The target is the tRNA-specific adenosine deaminase from Enterobacterales.

Target sequence: MNNDIYWMKYTLKIAMLAKNSGEIPVGAVIIKNNKIISYGYNNSIKKNDPTAHAEIIALRKAGKYLKNYRLLNTTMYVTLEPCLMCFGAIVISRISRLVFGTYNKKYNKKYNKIGMFINLLKIYNINHKLKVRPGILIKESKNIIKNFFSVKRKKK

Starting antibody Fv, with each chain numbered sequentially: VH: QVQLVQSGAEVKKPGASVKVSCKVSGYISSTYDLHWVRQAPGKGLEWMGGFEAYSEKFIYAQKFQGRVTMTEDTSTDTAYMELSSLRSEDTAVYYCATIDFGKLLLNAFDPWGQGTLVTVSS VL: QSVVTQPPSVSAAPGQKVTISCSGSSSDFDPYLFSWYQQLPGTAPKLLIYDNDKRPSGIPDRFSGSKSGTSATLGITGLQTGDEADYYCGTVDADTDEYVFGGGTKLTVL

In silico complex, binder last:
């Protein structure tokens, strides 16, 4: 449990790499046995790839690292609630646990306070043993995204 | 090449305050967090605090909470650390150091400034 | 008193290998990522190792790091007289969110 705050702070720093590249600042980190297996940050604009989300990049790298398309006994940390595309990818990947920071405002009204991801797991009765812990460093995760969309960026 | 250049040595009396500066150059973008670490003569390294970019807040070691204030002037790329109510045990070399996100140094400090000796004596 | 401990000194002859340990002061302290710093006399610290076992650009591969259990280790092979320095481990205390350093290890090359 204390580990989730530690790794989410690390993931927030990864998200800053996307911000500094002009991408929506979302980071993802995959942990196994307290080791970093992979990381990813949003790279859709730079790669001209609408699927190059932090989660997808992290999942692909983790599969290569583990030499296995099933990512058993791993935890994914992500700064923003995964979108519908990434939901499917995460479920298929067989990760054991998902920890995310802030909710995706695009879906908040539709899915009430527990958000889209948990609602979709329940609705489809997916018996993959995926545990979800939302809201870790929620203020910090929300703030990094809010600051990216500010019209006034400080110049250096 | 990134450089951190600090202000010169200072001598202060007990009860006074000191403000050390650290000018940062050579970064292409704001991809770093600046922190302060001190070292008393013959002693080890002691973290004091620093900037946390994703929260946009300065964080301080509990030991210095209430006596230390850190600021940054983005127009001059200069960071400041001010320590108040000085005591003789505050005699130390004060370093600025960065966490460089571009190098994926997310929990480690590189580079360091040259250090600023602050002597507190009556 | 540091939450991580290092031996106060180590020594070895030129060309030999030395290791320096860094471990939690209590059984409850288990940091995840360690860094290592070299401080030559009269100079600022220099990063040798980050994320337990990674070297920044410009650090020769005779410097290595590892972590096993709650203990981190810095290894130095092919000792040179210029390696005589103080060595510090660093980590983040997950309970306080503070950066913490070990007390330092003085390496003497004899």
């Amino acid at each position: 449990m204390n580990n989730d705050i530690y790794w989410m702070k690390y993931t927030l720093k990864i998200a800053m790499l996307a911000k500094n590249s002009g991408e929506i600042p979302v980071g993802a980190v995959i942990i196994k046995n307290n080791k970093i297996i992979s990381y990813g940050y949003n790279n859709s604009i730079k790669k001209n790839d609408p699927t190059a989300h932090a989660e997808i990049i992290a999942l692909r790298k983790a599969g290569k690292y583990l030499k296995n398309y099933r990512l058993l006994n791993t935890t994914m940390y992500v700064t923003l609630e995964p979108c519908l595309m990434c939901f499917g990818a995460i479920v298929i990947s067989r990760i054991s646990r998902l920890v995310f920071g802030t909710y995706n405002k695009k879906y908040n009204k539709k899915y009430n306070k527990i958000g889209m991801f948990i609602n979709l797991l329940k609705i489809y009765n997916i018996n993959h043993k995926l545990k979800v812990r939302p809201g870790i460093l929620i203020k910090e995760s929300k703030n990094i995204i809010k600051n990216f969309f500010s019209v006034k960026r400080k110049k250096k | 090449q990134v450089q951190l250049v600090q202000s010169g040595a200072e001598v202060k009396k007990p009860g006074a305050s000191v403000k050390v500066s650290c000018k940062v150059s050579g970064y292409i973008s704001s991809t770093y967090d600046l922190h302060w670490v001190r070292q008393a003569p013959g002693k080890g390294l002691e973290w004091m605090g620093g900037f946390e970019a994703y929260s946009e807040k300065f964080i301080y070691a509990q030991k210095f909470q209430g006596r230390v204030t850190m600021t940054e002037d983005t127009s001059t790329d200069t960071a400041y650390m001010e320590l108040s109510s000085l005591r003789s045990e505050d005699t130390a070399v004060y370093y600025c150091a960065t966490i460089d996100f571009g190098k994926l140094l997310l929990n480690a400090f590189d580079p360091w400034g040259q250090g600023t000796l602050v002597t507190v004596s009556s | 008193q540091s939450v991580v401990t290092q031996p106060p000194s180590v020594s070895a002859a030129p060309g030999q290998k030395v290791t320096i340990s860094c471990s939690g002061s209590s059984s409850d302290f288990d940091p995840y990522l360690f860094s290592w710093y070299q401080q030559l006399p009269g100079t600022a610290p220099k990063l040798l190792i980050y994320d337990n076992d990674k070297r920044p650009s410009g650090i020769p591969d005779r410097f290595s790091g590892s972590k096993s259990g709650t203990s981190a280790t810095l290894g130095i092979t092919g000792l040179q007289t210029g390696d005589e320095a103080d060595y510090y481990c660093g980590t983040v205390d997950a309970d306080t969110d503070e950066y913490v350093f070990g007390g330092g290890t003085k390496l003497t090359v004899l």

All structures and outcomes here are computed predictions, and none has been measured.

## Mutant 1: heavy L106F

True or false: compared with the starting design, heavy L106F has very little effect on predicted binding.

Prediction: False; binding is expected to improve.

In CDR-H3, heavy L106 lies against target Y10, K13 and I14, with a backbone hydrogen bond to K13. Phenylalanine keeps all of this and also reaches target L17, so the larger ring probably covers this hydrophobic stretch of helix more fully. The change is carried forward.

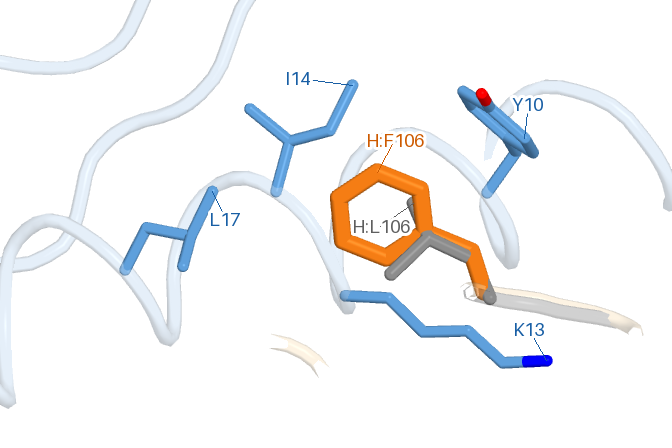
Heavy L106F, with the old side chain in gray, the new one in orange, and target Y10, K13, I14 and L17 in blue. The close-ups each come from a single predicted structure, whose polar contacts are dashed; some don't hold up in repeat predictions, and the text doesn't count them.

## Mutant 2: light L33I

If we introduce light L33I, should we expect the binder to improve?

Prediction: No, expect a decline.

Light L33, in CDR-L1, touches target W7, Y10 and I36. Isoleucine keeps the aromatic neighbors but loses I36, and heavy L104 loses contact with target Y39. Isoleucine is similarly hydrophobic but branches closer to the backbone, a shape that may fit less well here. Leucine stays.

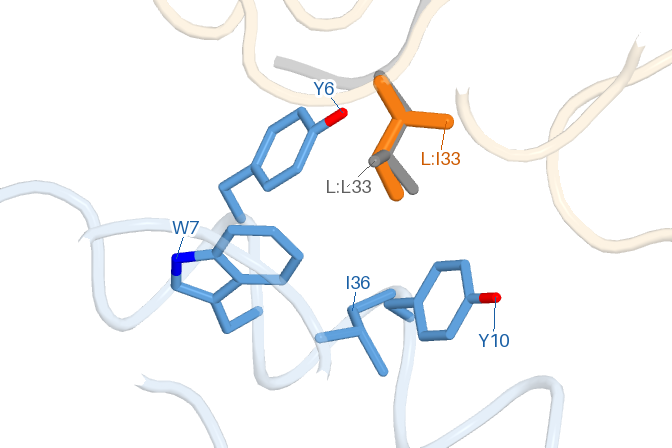
Light L33I beside target Y6, W7, Y10 and I36.

## Mutant 3: heavy S30D/F106L

How does predicted affinity respond to heavy S30D/F106L?

Prediction: Computed affinity falls.

In CDR-H1, heavy S30 has no steady target contact, while aspartate forms a salt bridge with target R153. However, restoring heavy L106 gives up target L17, and heavy Y54 loses target K9. Given the first mutant, the missing phenylalanine probably costs more than the salt bridge returns. Neither change is kept.

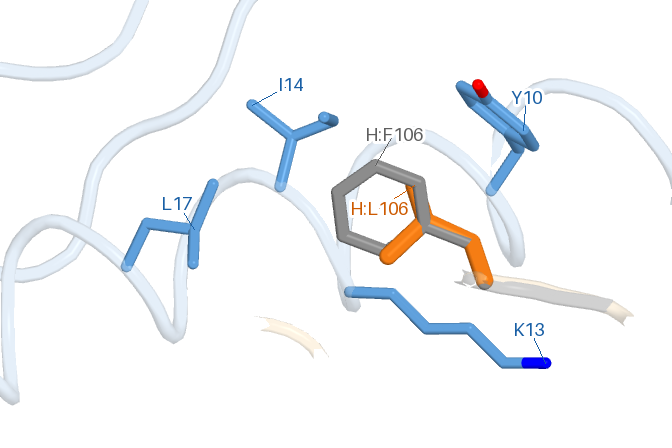
Heavy F106L beside target Y10, K13, I14 and L17.

## Mutant 4: light P31T

Is light P31T likely to reinforce the interaction with the target?

Prediction: Yes, it is likely reinforced.

Light P31, in CDR-L1, makes no steady contact with the target. Threonine nestles against target N3, Y6 and W7 and hydrogen bonds to N3. Elsewhere, heavy E56 gains a salt bridge with target K19, while heavy Y54 loses target K9. Removing the rigid proline may let the loop settle against the start of the helix. The change is carried forward.

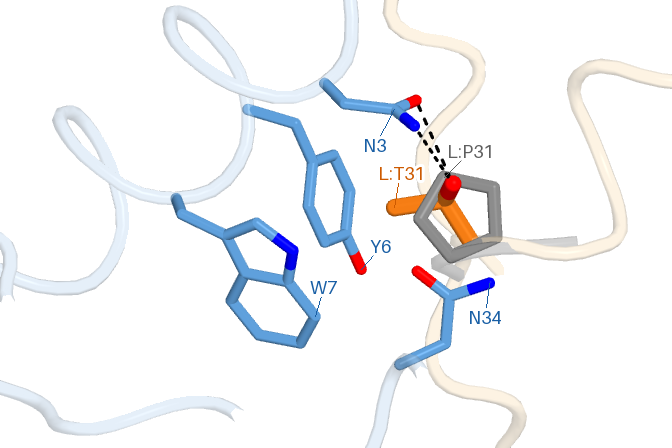
Light P31T beside target N3, Y6, W7 and N34.

## Mutant 5: heavy L104I/light Y32D

At a best estimate, does heavy L104I/light Y32D strengthen, weaken or preserve binding?

Prediction: It greatly weakens modelled binding.

In CDR-H3, heavy I104 still touches target Y39, as leucine does. In CDR-L1, light Y32 rests against target Y6, which aspartate only grazes. Trading an aromatic contact for a short, charged side chain is the likelier cause, though neither change is tested alone. Both are dropped.

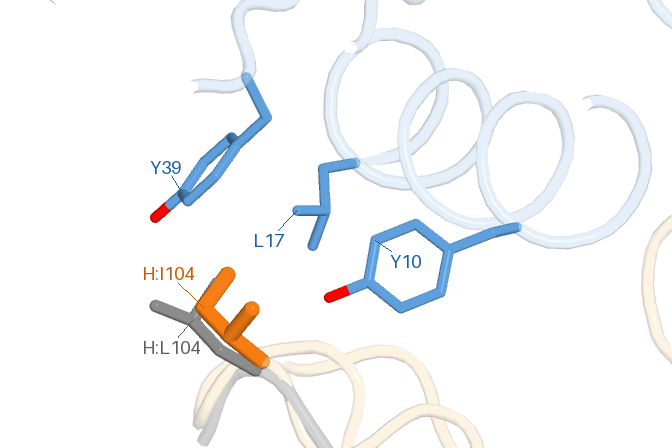
Heavy L104I beside target Y10, L17 and Y39.

## Mutant 6: heavy F101E

True or false: compared with the best design so far, heavy F101E makes very little difference to predicted binding.

Prediction: False; binding is expected to deteriorate sharply.

Heavy F101, in CDR-H3, lies against target K13 and M16. Glutamate leaves both and merely brushes target L17 and N20. Heavy Y54 also loses target E140, although light L33 picks up target Y6 and light A94 target M1. A carboxylate is probably a poor cover for methionine and the hydrocarbon stem of lysine. Phenylalanine stays.

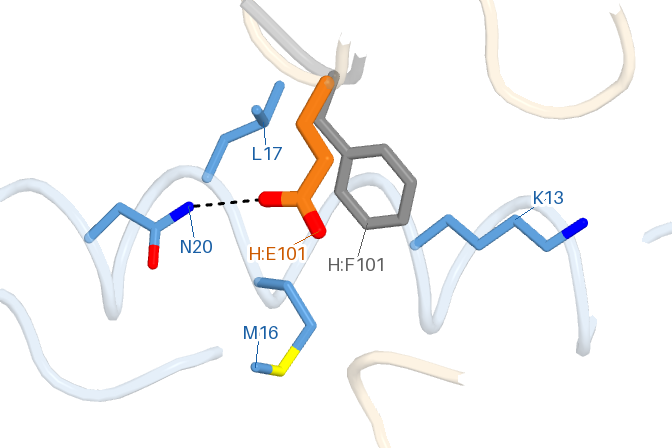
Heavy F101E beside target K13, M16, L17 and N20.

## Mutant 7: heavy A53Y/light Y32D

Should we expect an improvement from heavy A53Y/light Y32D?

Prediction: No, expect a steep decline.

Beforehand, heavy A53 in CDR-H2 only skims target M16, and light Y32 rests against target Y6. The mutant cannot be placed reliably on the target, so there are no new contacts to interpret. Both mutants carrying light Y32D fare very poorly, which casts suspicion on it, but the bulky heavy Y53 could also contribute. Neither change is kept.

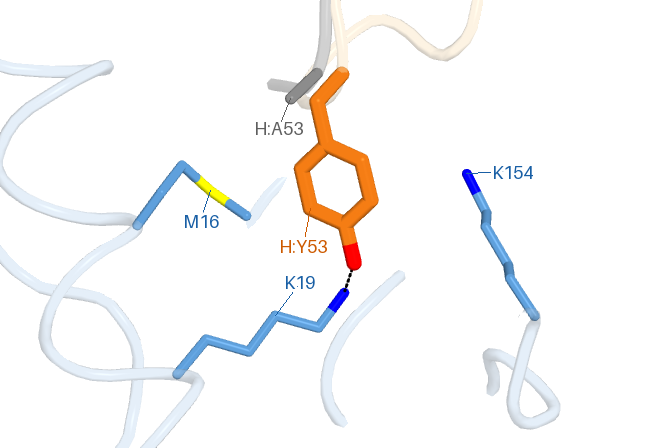
Heavy A53Y with target M16, K19 and K154.

## Mutant 8: heavy N107F/light V92Y

What happens to predicted affinity with heavy N107F/light V92Y?

Prediction: Computed affinity rises.

In CDR-H3, heavy N107 hydrogen bonds to target K13, whereas phenylalanine settles against target Y6 and Y10. In CDR-L3, light V92 hardly reaches target Y6, whereas tyrosine contacts Y6 and K9 and hydrogen bonds to K9. Heavy D33 also gains a salt bridge with target K13.

In exchange, heavy F106 loses target L17, and light D51 loses a hydrogen bond to target Y10. Fuller aromatic packing plausibly outweighs these losses, though the credit cannot be divided between the changes. Both are carried forward.

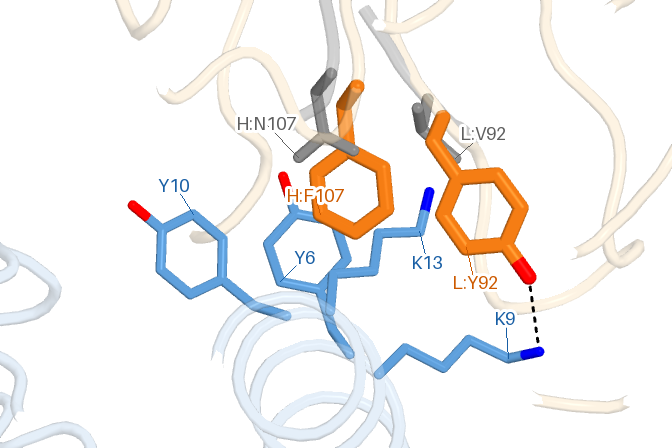
Heavy N107F/light V92Y beside target Y6, K9, Y10 and K13.

## Mutant 9: heavy F101E

With those new rings in place, is heavy F101E likely to reinforce the interaction?

Prediction: No, it is likely undermined.

This time glutamate forms a salt bridge with target K13, and heavy F107 gains contact with that lysine. But heavy F101's packing against target K13 and M16 disappears, as do the hydrogen bonds to K13 from light Y99 and the heavy F106 backbone. Heavy T31 also loses target M16. Even a paired charge seems a poor substitute for the ring, which stays.

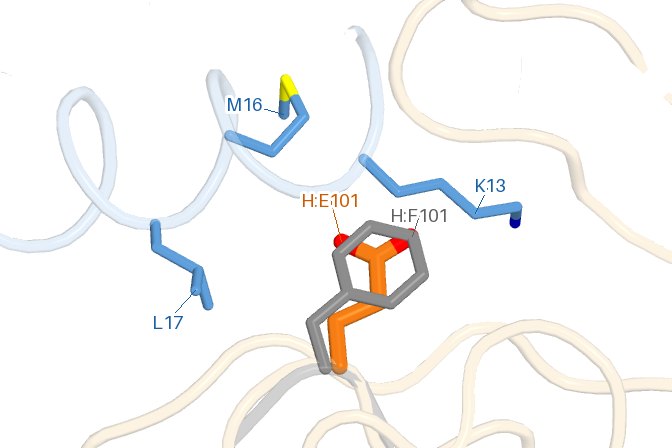
Heavy F101E beside target K13, M16 and L17.

## Mutant 10: heavy I28L/S30Y

Would you estimate that heavy I28L/S30Y strengthens, weakens or preserves binding?

Prediction: It roughly preserves modelled binding.

Both positions are in CDR-H1. Neither heavy I28 nor L28 steadily touches the target, and heavy S30Y swaps a glancing contact with target N20 for equally faint ones with R153 and K155. Heavy F101 gains target L17 as heavy T31 loses target M16. These side chains seem too peripheral to matter much, and neither change is kept.

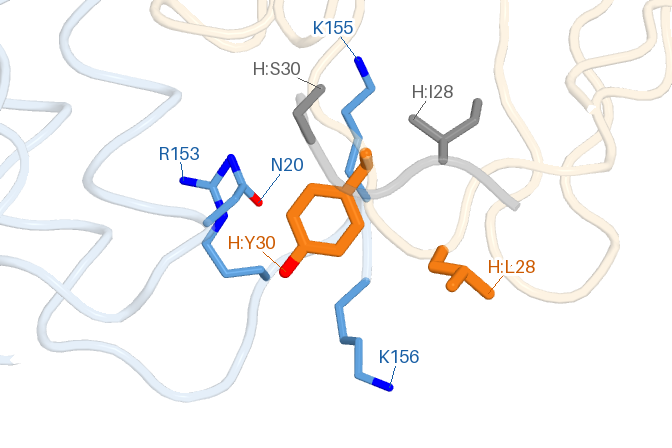
Heavy I28L/S30Y, with the old binder laid onto the new pose, near target N20, R153, K155 and K156.

## Mutant 11: light T31Y

True or false: compared with the best design so far, light T31Y alters predicted binding very little.

Prediction: True.

Tyrosine keeps threonine's contacts with target N3 and Y6, trades W7 for N34, and lacks the hydrogen bond to N3. Heavy Y54 gains target I144 and heavy F101 gains target L17, while heavy T31 loses target M16. The hydrogen bond appears dispensable, so the earlier gain here may reflect engaging the helix or removing proline. Threonine stays.

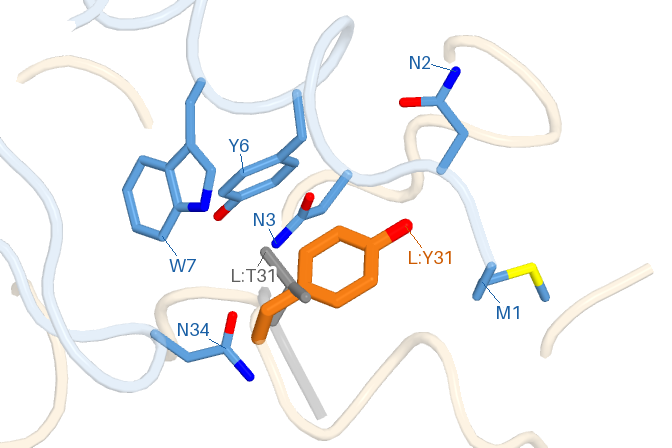
Light T31Y beside target M1, N2, N3, Y6, W7 and N34.

## Mutant 12: heavy Y54F/I99V

If we make heavy Y54F/I99V, should the binder improve?

Prediction: No, expect no meaningful difference.

In CDR-H2, heavy F54 retains tyrosine's contacts with target L12, K13, M16 and E140 and adds K9. In CDR-H3, shortening heavy I99 to valine removes only a faint touch on target K13. The ring of heavy Y54 probably matters more than its hydroxyl. Neither change is kept.

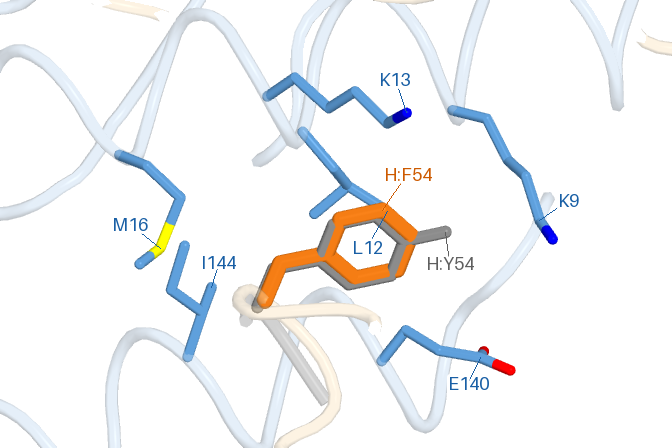
Heavy Y54F beside target K9, L12, K13, M16, E140 and I144.

## Mutant 13: light L33F

What does light L33F do to predicted affinity?

Prediction: Computed affinity holds steady.

In the best design so far, light L33 touches target Y6, W7 and Y10, with a backbone hydrogen bond to Y6. Phenylalanine keeps that bond and the W7 and Y10 contacts, exchanging packing against Y6 for I36. The site seems to accept either of these hydrophobic side chains, which both lack isoleucine's early branch. Leucine stays.

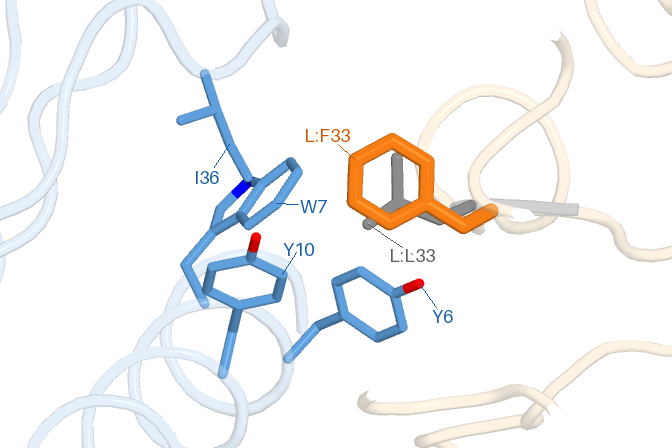
Light L33F beside target Y6, W7, Y10 and I36.

## Mutant 14: heavy T31W

Is the interaction likely to be reinforced by heavy T31W?

Prediction: No, it is likely left much as it is.

Heavy T31, in CDR-H1, touches target M16, while tryptophan lies against L17 and N20 instead. Heavy Y54 and F107 both gain contact with target K9. The large ring appears to trade one patch of helix for another with no net benefit. Threonine stays.

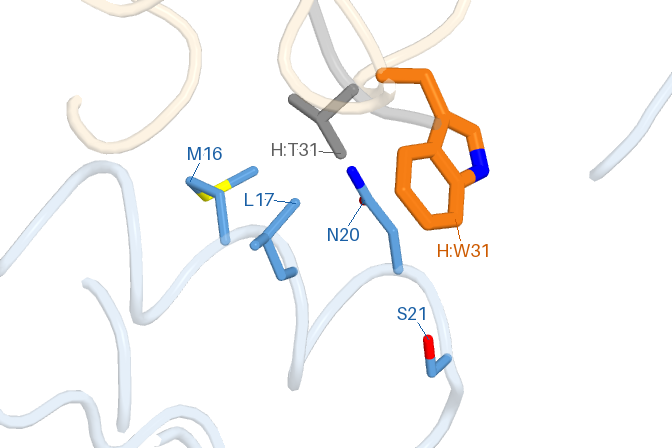
Heavy T31W beside target M16, L17, N20 and S21.

## Mutant 15: heavy D33F

What is the best estimate for heavy D33F: does it strengthen, weaken or preserve binding?

Prediction: It weakens modelled binding.

Heavy D33, in CDR-H1, forms a salt bridge with target K13, while phenylalanine finds no steady target contact. Heavy F107 gains contact with K13, and heavy T31 loses target M16. The likely cost is leaving a lysine among hydrophobic rings without its countercharge. Aspartate stays.

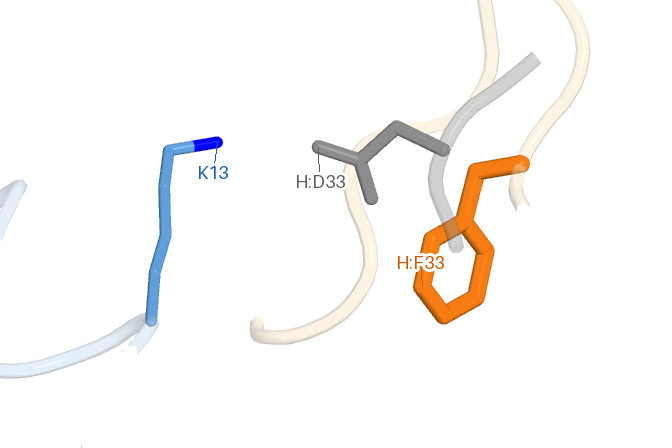
Heavy D33F beside target K13.

## What this target wants

The best design overall is mutant 8, which carries heavy L106F/N107F and light P31T/V92Y. It is predicted to bind far better than the starting design, with a confidently modelled interface.

Final sequence: VH: QVQLVQSGAEVKKPGASVKVSCKVSGYISSTYDLHWVRQAPGKGLEWMGGFEAYSEKFIYAQKFQGRVTMTEDTSTDTAYMELSSLRSEDTAVYYCATIDFGKLLFFAFDPWGQGTLVTVSS VL: QSVVTQPPSVSAAPGQKVTISCSGSSSDFDTYLFSWYQQLPGTAPKLLIYDNDKRPSGIPDRFSGSKSGTSATLGITGLQTGDEADYYCGTYDADTDEYVFGGGTKLTVL

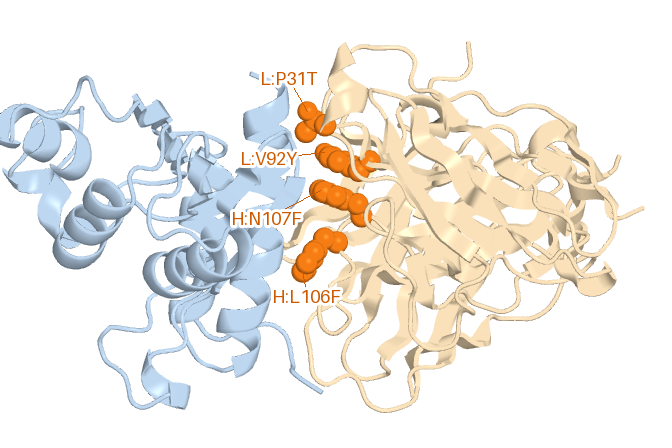
The whole final complex, with the target in pale blue, the binder in pale orange, and side chains that differ from the start as orange spheres.

The predictions favor aromatic cover along the target's first helix: heavy F106 against target Y10, K13 and I14, heavy F101 against target K13 and M16, and tyrosine or phenylalanine at heavy 54 beside target L12 and M16. Around target Y6, they favor keeping light Y32 and adding heavy F107 and light Y92, which are tested only as a pair. Light 31 suits threonine or tyrosine, and light 33 suits leucine or phenylalanine.

The favored design also gives the target's lysines polar partners. Heavy D33 and light Y99 meet target K13, while light D97 and Y92 meet target K9, although only heavy D33 is tested alone.

The predictions argue against glutamate at heavy 101, phenylalanine at heavy 33, proline at light 31, isoleucine at light 33 and, less certainly, aspartate at light 32. Extra bulk at heavy 30 or 31 offers no expected gain. Rings seem most useful where they can lie against the helix while leaving its salt bridges intact.